# Antibody Fv mutants against SdhE

A lysine stands out on the FAD assembly factor SdhE from Alphaproteobacteria, where a loop runs into a helix and a glutamate follows immediately. The site around it also offers exposed loop backbone, a hydrophobic patch and an arginine on another loop.

Target sequence: MDARRRKLLFRANHRGFKEMDMMMGEFAGKHLDQMDEKALDEFERLLDTDDQDVYGWIIGREQEPEMLQGKVMDMLKAFDLPTHMKEKGLL

Starting Fv: VH: QVQLVQSGAEVKKPGASVKVSCKASGYTLTEYDMNWMRQAPGQGLEWMGWILTHFRLPTYADKFQGRVTFTLDTSISTAYMELSRLRSDDTAVYYCARAGGYNSEDDSVKWGQGTLVTVSS VL: DVVMTQSPLSLPVTLGQPASISCRSSQSLVRSDGNNFLHWYLQKPGQSPQLLIYLASNRDWGVPDRFSGSGSGTDFTLKISRVEAEDVGVYYCMQDAHIPDTFGQGTKLEIK

This is the structural model for those sequences.
């Protein structure tokens, strides 16, 4: 794992509230190594965005703005956190 | 208007289980996470855990791990808390509380009215 | 677990006078967004707790402006500028910065 990915992984695990720590941290742990540079840029933009807004978009409370639409947001919305946690033995 | 209405009071014997319901109205149950608290008579508030409603993913306080289960039935907009192997010190009022986003009145924290569970022989 | 310590635990107040309640946490409640995840609740006699202040200093909807919250990190204060009869009850601070969520012991405010 390179330095950029290590920094993004650290940021994903240190969010503004604990729900986002879990969601973003686990997502990054599973997918970060497979992201190309465009996906890393998209992910970084989401990590730079207010956590309440991003969480609301992921769970369907609100729709993300067009400029933040993309493959990584789609992956976050589709991320099966419960199954991932079960597979890690954390459930 | 956002409302959480809980099931009625229950009297249980030690060793039994209780299942408290929390019916949500005025919003979609999976749009806000749900906390469960309890308050023994004359005592303070104690957090039992939460469920990330979108993911149906519970987290339990260590004290209750192995005895409590949080579930959802989204078809009737209802959250449930089940506590097993009851003992007399489980006598308390049990509360559900929706987490808030703090953007508007409809987005703020809401508590149910509470459910008294009495455990006695 | 984060320990939340309130003082005083009993607060008799003369009607119309100010009141102040302290809450201290055993760990910092600041998260990476800069917010303090400390909230104040009032439980009136026979009622569910109701939110007064969220994120240390923000009044919830419909809360009178005589209530104010302040502080950061581990040291927080709830103030009531002029106590009214309807303010009677038990005040709790609560943190949700760390799992498990934890409450203070409560401060019983009553009119003397």
């Amino acid at each position: 794992m390179d330095a950029r990915r290590r920094k993004l992984l650290f940021r994903a695990n240190h969010r503004g509230f604990k729900e986002m720590d879990m969601m973003m941290g686990e997502f990054a742990g599973k997918h970060l190594d497979q992201m190309d540079e465009k996906a890393l840029d998209e992910f970084e933009r989401l990590l730079d965005t207010d956590d309440q807004d991003v969480y609301g978009w992921i769970i369907g409370r609100e729709q993300e703005p067009e400029m933040l639409q993309g493959k990584v947001m789609d992956m976050l919305k589709a991320f099966d956190l419960p199954t991932h946690m079960k597979e890690k033995g954390l459930l | 208007q956002v409302q959480l209405v809980q099931s009625g009071a229950e009297v249980k014997k030690p060793g039994a289980s209780v299942k408290v319901s929390c019916k949500a109205s005025g919003y979609t149950l999976t749009e806000y996470d749900m906390n469960w608290m309890r308050q023994a008579p004359g005592q303070g508030l104690e957090w039992m855990g939460w469920i990330l409603t979108h993911f149906r993913l519970p987290t339990y306080a260590d004290k209750f791990q192995g005895r409590v289960t949080f579930t959802l039935d989204t078809s009737i907009s209802t959250a449930y808390m089940e506590l097993s192997r009851l003992r007399s010190d489980d006598t308390a009022v049990y509360y559900c509380a929706r987490a808030g986003g703090y953007n508007s009145e409809d987005d703020s924290v809401k508590w149910g009215q509470g459910t008294l569970v009495t455990v006695s022989s | 677990d984060v320990v939340m310590t309130q003082s005083p635990l009993s607060l008799p107040v003369t009607l119309g006078q100010p009141a102040s309640i302290s809450c201290r946490s055993s760990q910092s409640l600041v998260r990476s967004d800069g917010n303090n995840f400390l909230h104040w609740y009032l439980q009136k006699p026979g009622q569910s707790p109701q939110l007064l202040i969220y994120l240390a200093s923000n009044r919830d909807w419909g809360v009178p402006d005589r209530f104010s919250g302040s502080g950061s990190g581990t040291d927080f204060t709830l103030k009531i500028s002029r106590v009214e009869a309807e303010d009677v009850g038990v005040y709790y601070c609560m943190q949700d910065a760390h799992i498990p969520d934890t409450f203070g012991q409560g401060t019983k405010l009553e009119i003397k």

All structures and changes in binding described here come from computation, not experiment. HC and LC denote the antibody's heavy and light chains, each numbered sequentially.

## Isoleucine in place of HC Tyr32, leucine in place of HC His54

When these mutations enter the starting design, the predicted complex is far weaker. Originally, HC Tyr32 rests against target Arg61, and HC His54 touches target Ile59 and hydrogen bonds to its backbone. Leucine's side chain cannot make that bond, but the mutant has no reliably modelled position, and neither mutation can be singled out. The start remains the current lead.

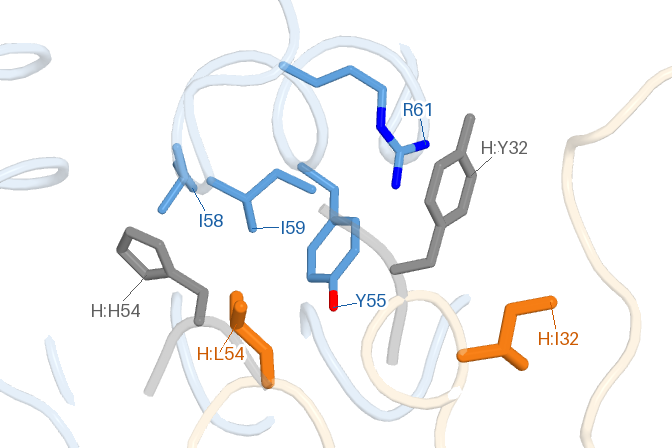
Isoleucine in place of HC Tyr32 and leucine in place of HC His54, with old side chains gray, new ones orange, and target Tyr55, Ile58, Ile59 and Arg61 blue. Dashes in these pictures mark polar contacts in a single prediction; the text counts only contacts that most of the models share.

## Tyrosine in place of HC His54, isoleucine in place of HC Phe55

Judged against the current lead, this CDR-H2 mutant's predicted hold is looser. It replaces both the histidine bonded to target Ile59 and the ring lying against target Met23, Leu81 and Pro82. Either loss could matter, as the new contacts are uncertain.

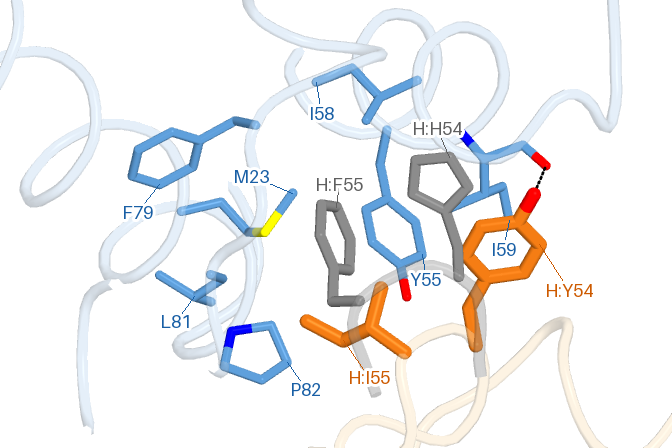
Tyrosine in place of HC His54 and isoleucine in place of HC Phe55, with target Met23, Ile59, Leu81 and Pro82.

## Leucine in place of LC Ile99

This CDR-L3 mutant shows essentially unchanged predicted binding. Both isomers lean on target Lys18 and presumably offer its aliphatic stem a similar surface. Isoleucine stays.

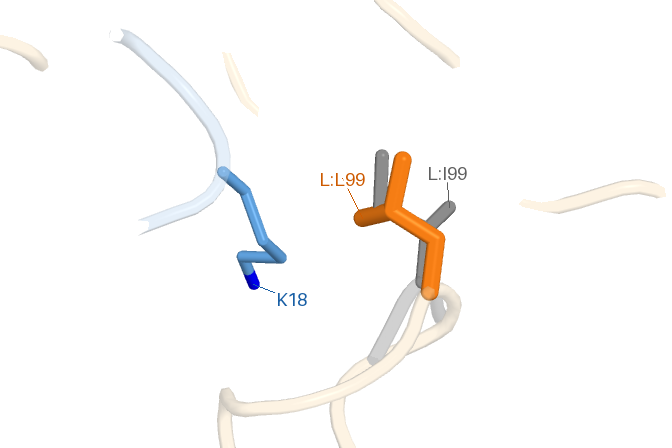
Leucine in place of LC Ile99, beside target Lys18.

## Arginine in place of HC Phe55, valine in place of LC Arg31

Predicted affinity for this mutant goes down sharply. In the current lead, LC Arg31 lies along target Gly16, Phe17 and Lys18, hydrogen bonds to the backbone of target Arg15 and Gly16, and forms a salt bridge with target Asp21. Valine lacks that polar chemistry, while the HC mutation brings charge to a hydrophobic patch. Both are plausible costs, though the mutant cannot be placed with confidence.

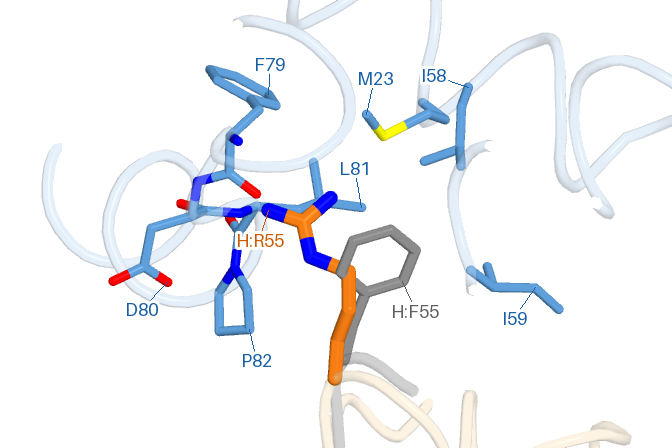
Arginine in place of HC Phe55, overlaid on the earlier design's pose, with target Met23, Phe79, Leu81 and Pro82.

## Isoleucine in place of HC Tyr32, phenylalanine in place of LC Arg31

The computed effect of this pair on binding is unfavorable. It removes the ring beside target Arg61 and the positive charge paired with target Asp21. No dependable structure shows what the replacements do instead.

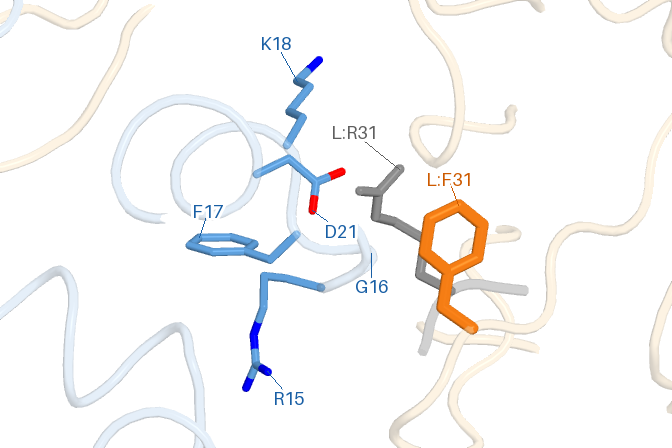
Phenylalanine in place of LC Arg31, with target Arg15, Gly16, Phe17, Lys18 and Asp21.

## Arginine in place of HC Asp33, tyrosine in place of HC Leu57

This mutant is one to drop, with worse predicted binding. HC Asp33 sits near the like charge of target Glu19, so reversing its charge looks attractive, but it also touches and hydrogen bonds to target Tyr55. HC Leu57 fits against target Leu81, Pro82 and Leu91, where tyrosine may be too bulky. The mutant's placement is uncertain, leaving the cause open.

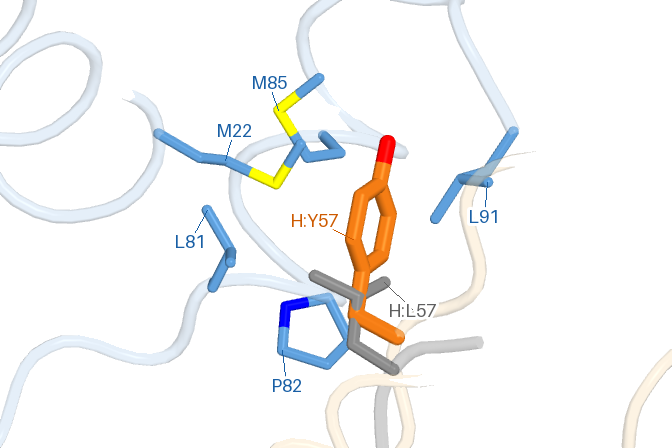
Tyrosine in place of HC Leu57, with target Leu81, Pro82, Met85 and Leu91.

## Leucine in place of HC Tyr32, arginine in place of HC Leu52

With these mutations introduced, the modelled complex is far weaker. HC Leu52 only grazes target Glu19, Met22 and Tyr55. Arginine could in principle pair with the glutamate, but no trustworthy arrangement emerges. Its bulk and charge may fit poorly, or losing the HC Tyr32 ring beside target Arg61 may be responsible.

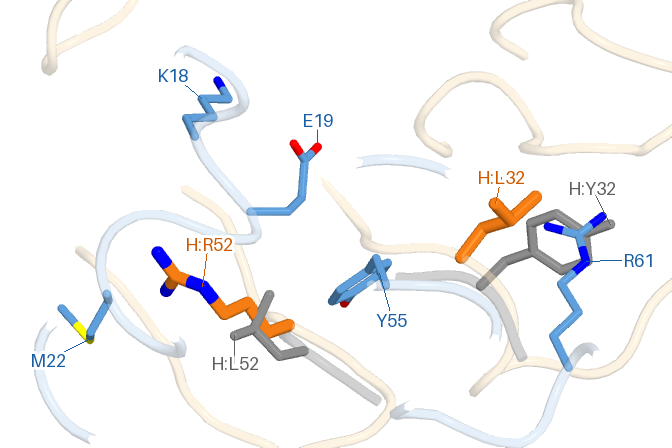
Leucine in place of HC Tyr32 and arginine in place of HC Leu52, with target Glu19, Met22, Tyr55 and Arg61.

## Tyrosine in place of LC Arg31

Compared with the current lead, still the starting design, this mutant's predicted grip is looser. Its contacts are unresolved, but the single mutation isolates this CDR-L1 position. Tyrosine probably cannot replace arginine's combination of backbone hydrogen bonds and a salt bridge to target Asp21, a reading that also fits the valine and phenylalanine mutants.

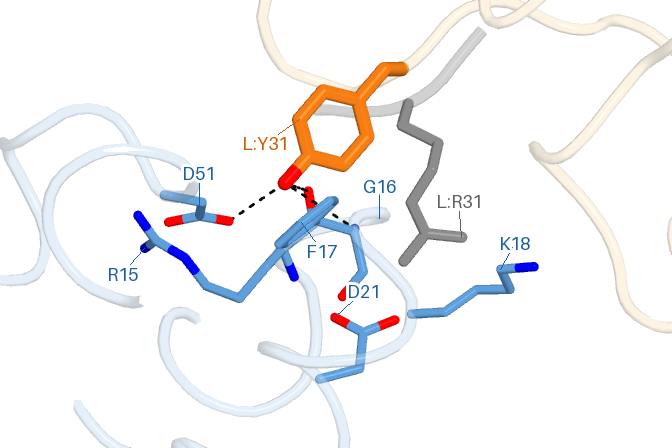
Tyrosine in place of LC Arg31, with target Arg15, Gly16, Phe17, Lys18 and Asp21.

## Asparagine in place of HC Trp50

This CDR-H2 mutant shows better predicted binding and becomes the current lead. Tryptophan presses against target Lys18 and Glu19, whereas asparagine only brushes the glutamate. Elsewhere, LC Ser32 gains contact with target His14 and loses its hydrogen bond to the backbone of target Arg15. The contacts alone do not explain the gain, but a small polar residue may suit the charged pair better than a large ring that screens it from water.

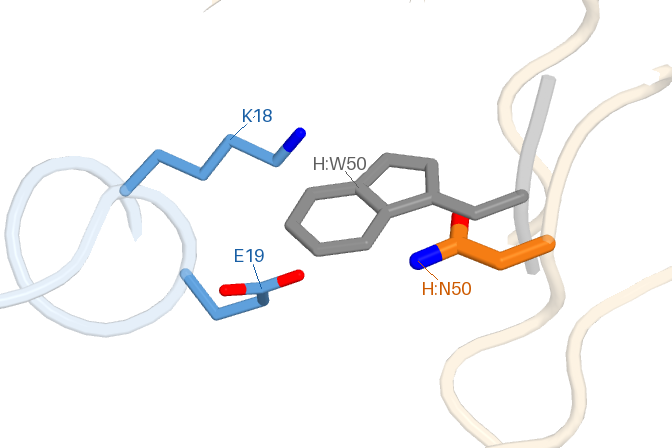
Asparagine in place of HC Trp50, with target Lys18 and Glu19.

## Tyrosine in place of HC Asp107

Predicted affinity for this CDR-H3 mutant stays about the same. Aspartate scarcely reaches target Arg61, and tyrosine finds no lasting partner. Elsewhere, HC Tyr102 gains contact with target Phe17 and Gln52, HC Asp33 loses its packing against target Tyr55, and CDR-L1 trades one backbone hydrogen bond for another. These shifts may cancel out. Aspartate stays.

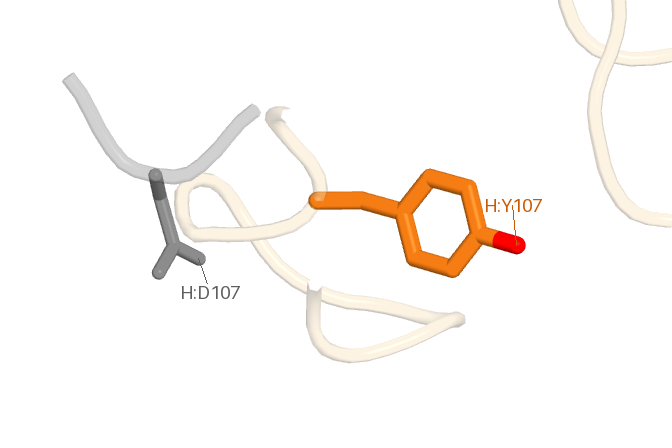
Tyrosine in place of HC Asp107, with the old binder overlaid on the new pose and no target residue close enough to draw.

## Histidine in place of HC Glu31

Evaluated for its effect on binding, this CDR-H1 mutation is predicted to be favorable, and it joins the current lead. Glutamate touches target Arg61 and hydrogen bonds to it through its own backbone. Histidine keeps both interactions, settles against target Gly60 and hydrogen bonds to that residue's backbone. Glycine leaves the main chain accessible, and reaching it seems more useful than a negative charge near the arginine.

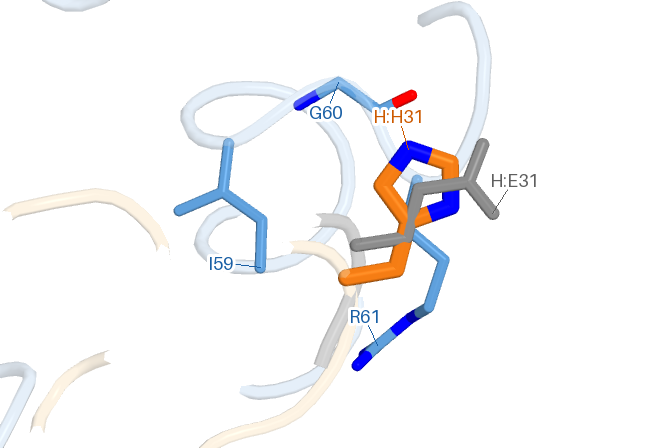
Histidine in place of HC Glu31, with target Ile59, Gly60 and Arg61.

## Tryptophan in place of HC Asn50

This reversion is dropped, as it is predicted to bind worse. In the current lead, HC Asn50 now hydrogen bonds to target Glu19. Tryptophan exchanges that bond for its former packing against target Lys18 and Glu19. LC Ser32 regains its bond to target Arg15, but CDR-L1 loses packing against target His14 and Lys18. The comparison thus favors asparagine in both backgrounds, probably because its polarity suits the charged pair.

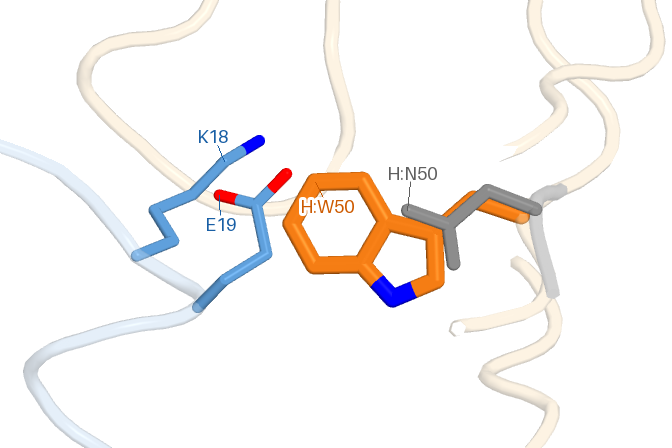
Tryptophan in place of HC Asn50, with target Lys18 and Glu19.

## Methionine in place of HC Leu52, arginine in place of LC Phe37

When this pair is introduced, the predicted complex is far tighter, and both mutations are carried forward. HC Leu52 by now rests against target Glu19. Methionine keeps that contact and also reaches target Tyr55 and Leu81, suggesting that a flexible, unbranched chain fills the space better.

LC Phe37 touches target Gly16 and Phe17, while arginine keeps only the latter contact, where a cation could suit the aromatic ring. LC Ser32 recovers its bond to target Arg15, and CDR-L1 loses packing against target His14 and Lys18. Neither mutation is tested alone, so the credit belongs to the pair.

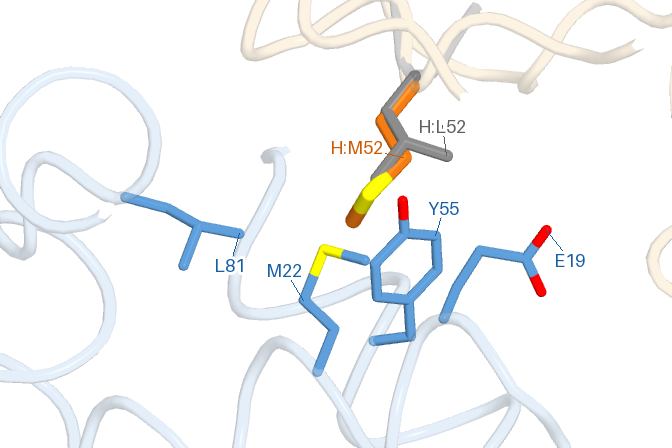
Methionine in place of HC Leu52, with target Glu19, Met22, Tyr55 and Leu81.

## Leucine in place of LC Ile99, revisited

Judged against the current lead, this mutant's predicted hold is neither firmer nor looser. Leucine again preserves the contact with target Lys18. The backbone of LC Asp96 gains a hydrogen bond to that lysine without evident benefit, and isoleucine stays.

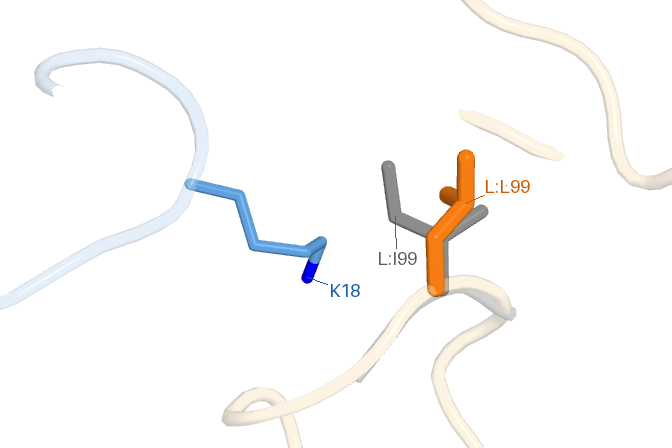
Leucine in place of LC Ile99, beside target Lys18.

## Glutamine in place of HC Asp107

This mutant shows much the same predicted binding and is not kept. The marginal contact with target Arg61 gives way to no persistent contact. As with tyrosine, the result suggests that this side chain contributes little.

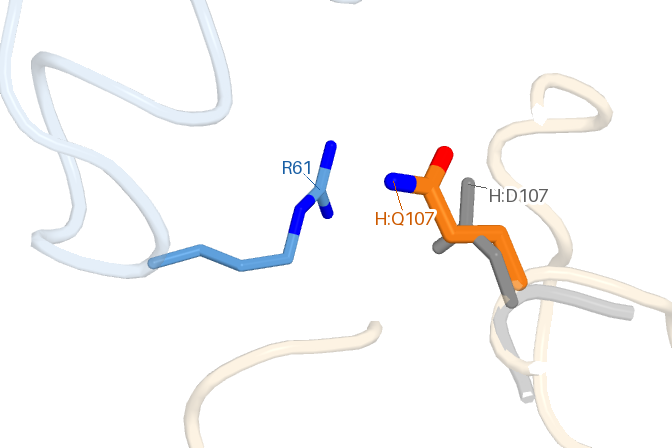
Glutamine in place of HC Asp107, with target Arg61.

## Tyrosine in place of HC Phe55

Predicted affinity for this mutant stays roughly level. Either ring covers target Met23, Leu81 and Pro82, so the added hydroxyl appears tolerated but unhelpful. Phenylalanine stays.

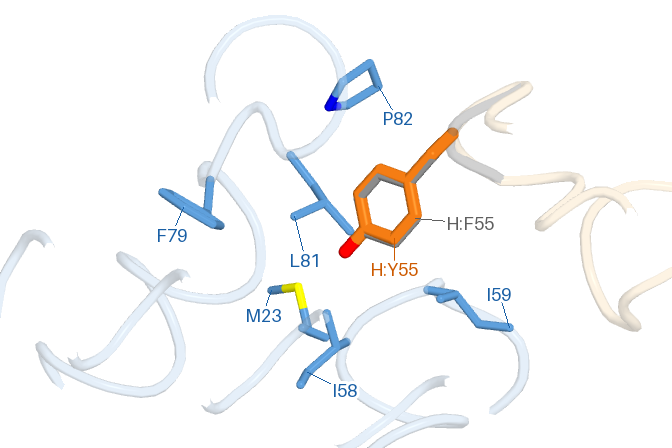
Tyrosine in place of HC Phe55, with target Met23, Phe79, Leu81 and Pro82.

## The final design

The best design carries histidine in place of HC Glu31, asparagine in place of HC Trp50, methionine in place of HC Leu52 and arginine in place of LC Phe37. It is predicted to bind far better than the start, and its interface is modelled with confidence.

Final Fv: VH: QVQLVQSGAEVKKPGASVKVSCKASGYTLTHYDMNWMRQAPGQGLEWMGNIMTHFRLPTYADKFQGRVTFTLDTSISTAYMELSRLRSDDTAVYYCARAGGYNSEDDSVKWGQGTLVTVSS VL: DVVMTQSPLSLPVTLGQPASISCRSSQSLVRSDGNNRLHWYLQKPGQSPQLLIYLASNRDWGVPDRFSGSGSGTDFTLKISRVEAEDVGVYYCMQDAHIPDTFGQGTKLEIK

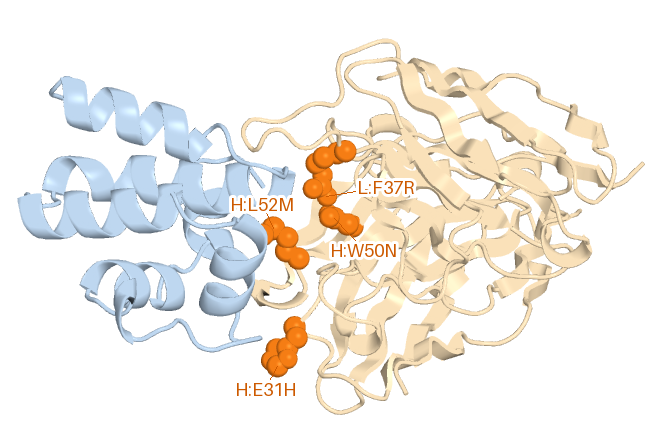
The whole final complex, with SdhE pale blue, the Fv pale orange and side chains that differ from the start as orange spheres.

## What SdhE wants from a binder

Along the target loop from His14 to Phe17, the predictions favor backbone hydrogen bonds from LC Arg31 and Ser32, with the arginine also pairing with target Asp21. Near target Ile59 to Arg61, they favor HC His31, which joins HC His54 in bonding to backbone while HC Tyr32 lies against the arginine.

At target Lys18 and Glu19, the preferred design uses LC Asp101 for a salt bridge to the lysine and small, polar HC Asn50 for a hydrogen bond to the glutamate. Isoleucine and leucine serve equally at LC position 99. HC Met52 and LC Arg37 are favored together, and HC Asp33 retains its bond to target Tyr55. The hydrophobic patch around target Leu81 takes HC Leu57 and either phenylalanine or tyrosine at HC position 55.

The predictions argue most directly against tryptophan at HC position 50 and tyrosine at LC position 31. Aliphatic replacements for HC Tyr32, loss of HC His54, isoleucine at HC position 55, tyrosine at HC position 57 and arginine at HC positions 33, 52 or 55 also warrant caution, although each appears only in double mutants. Neither mutation of HC Asp107 offers a predicted gain.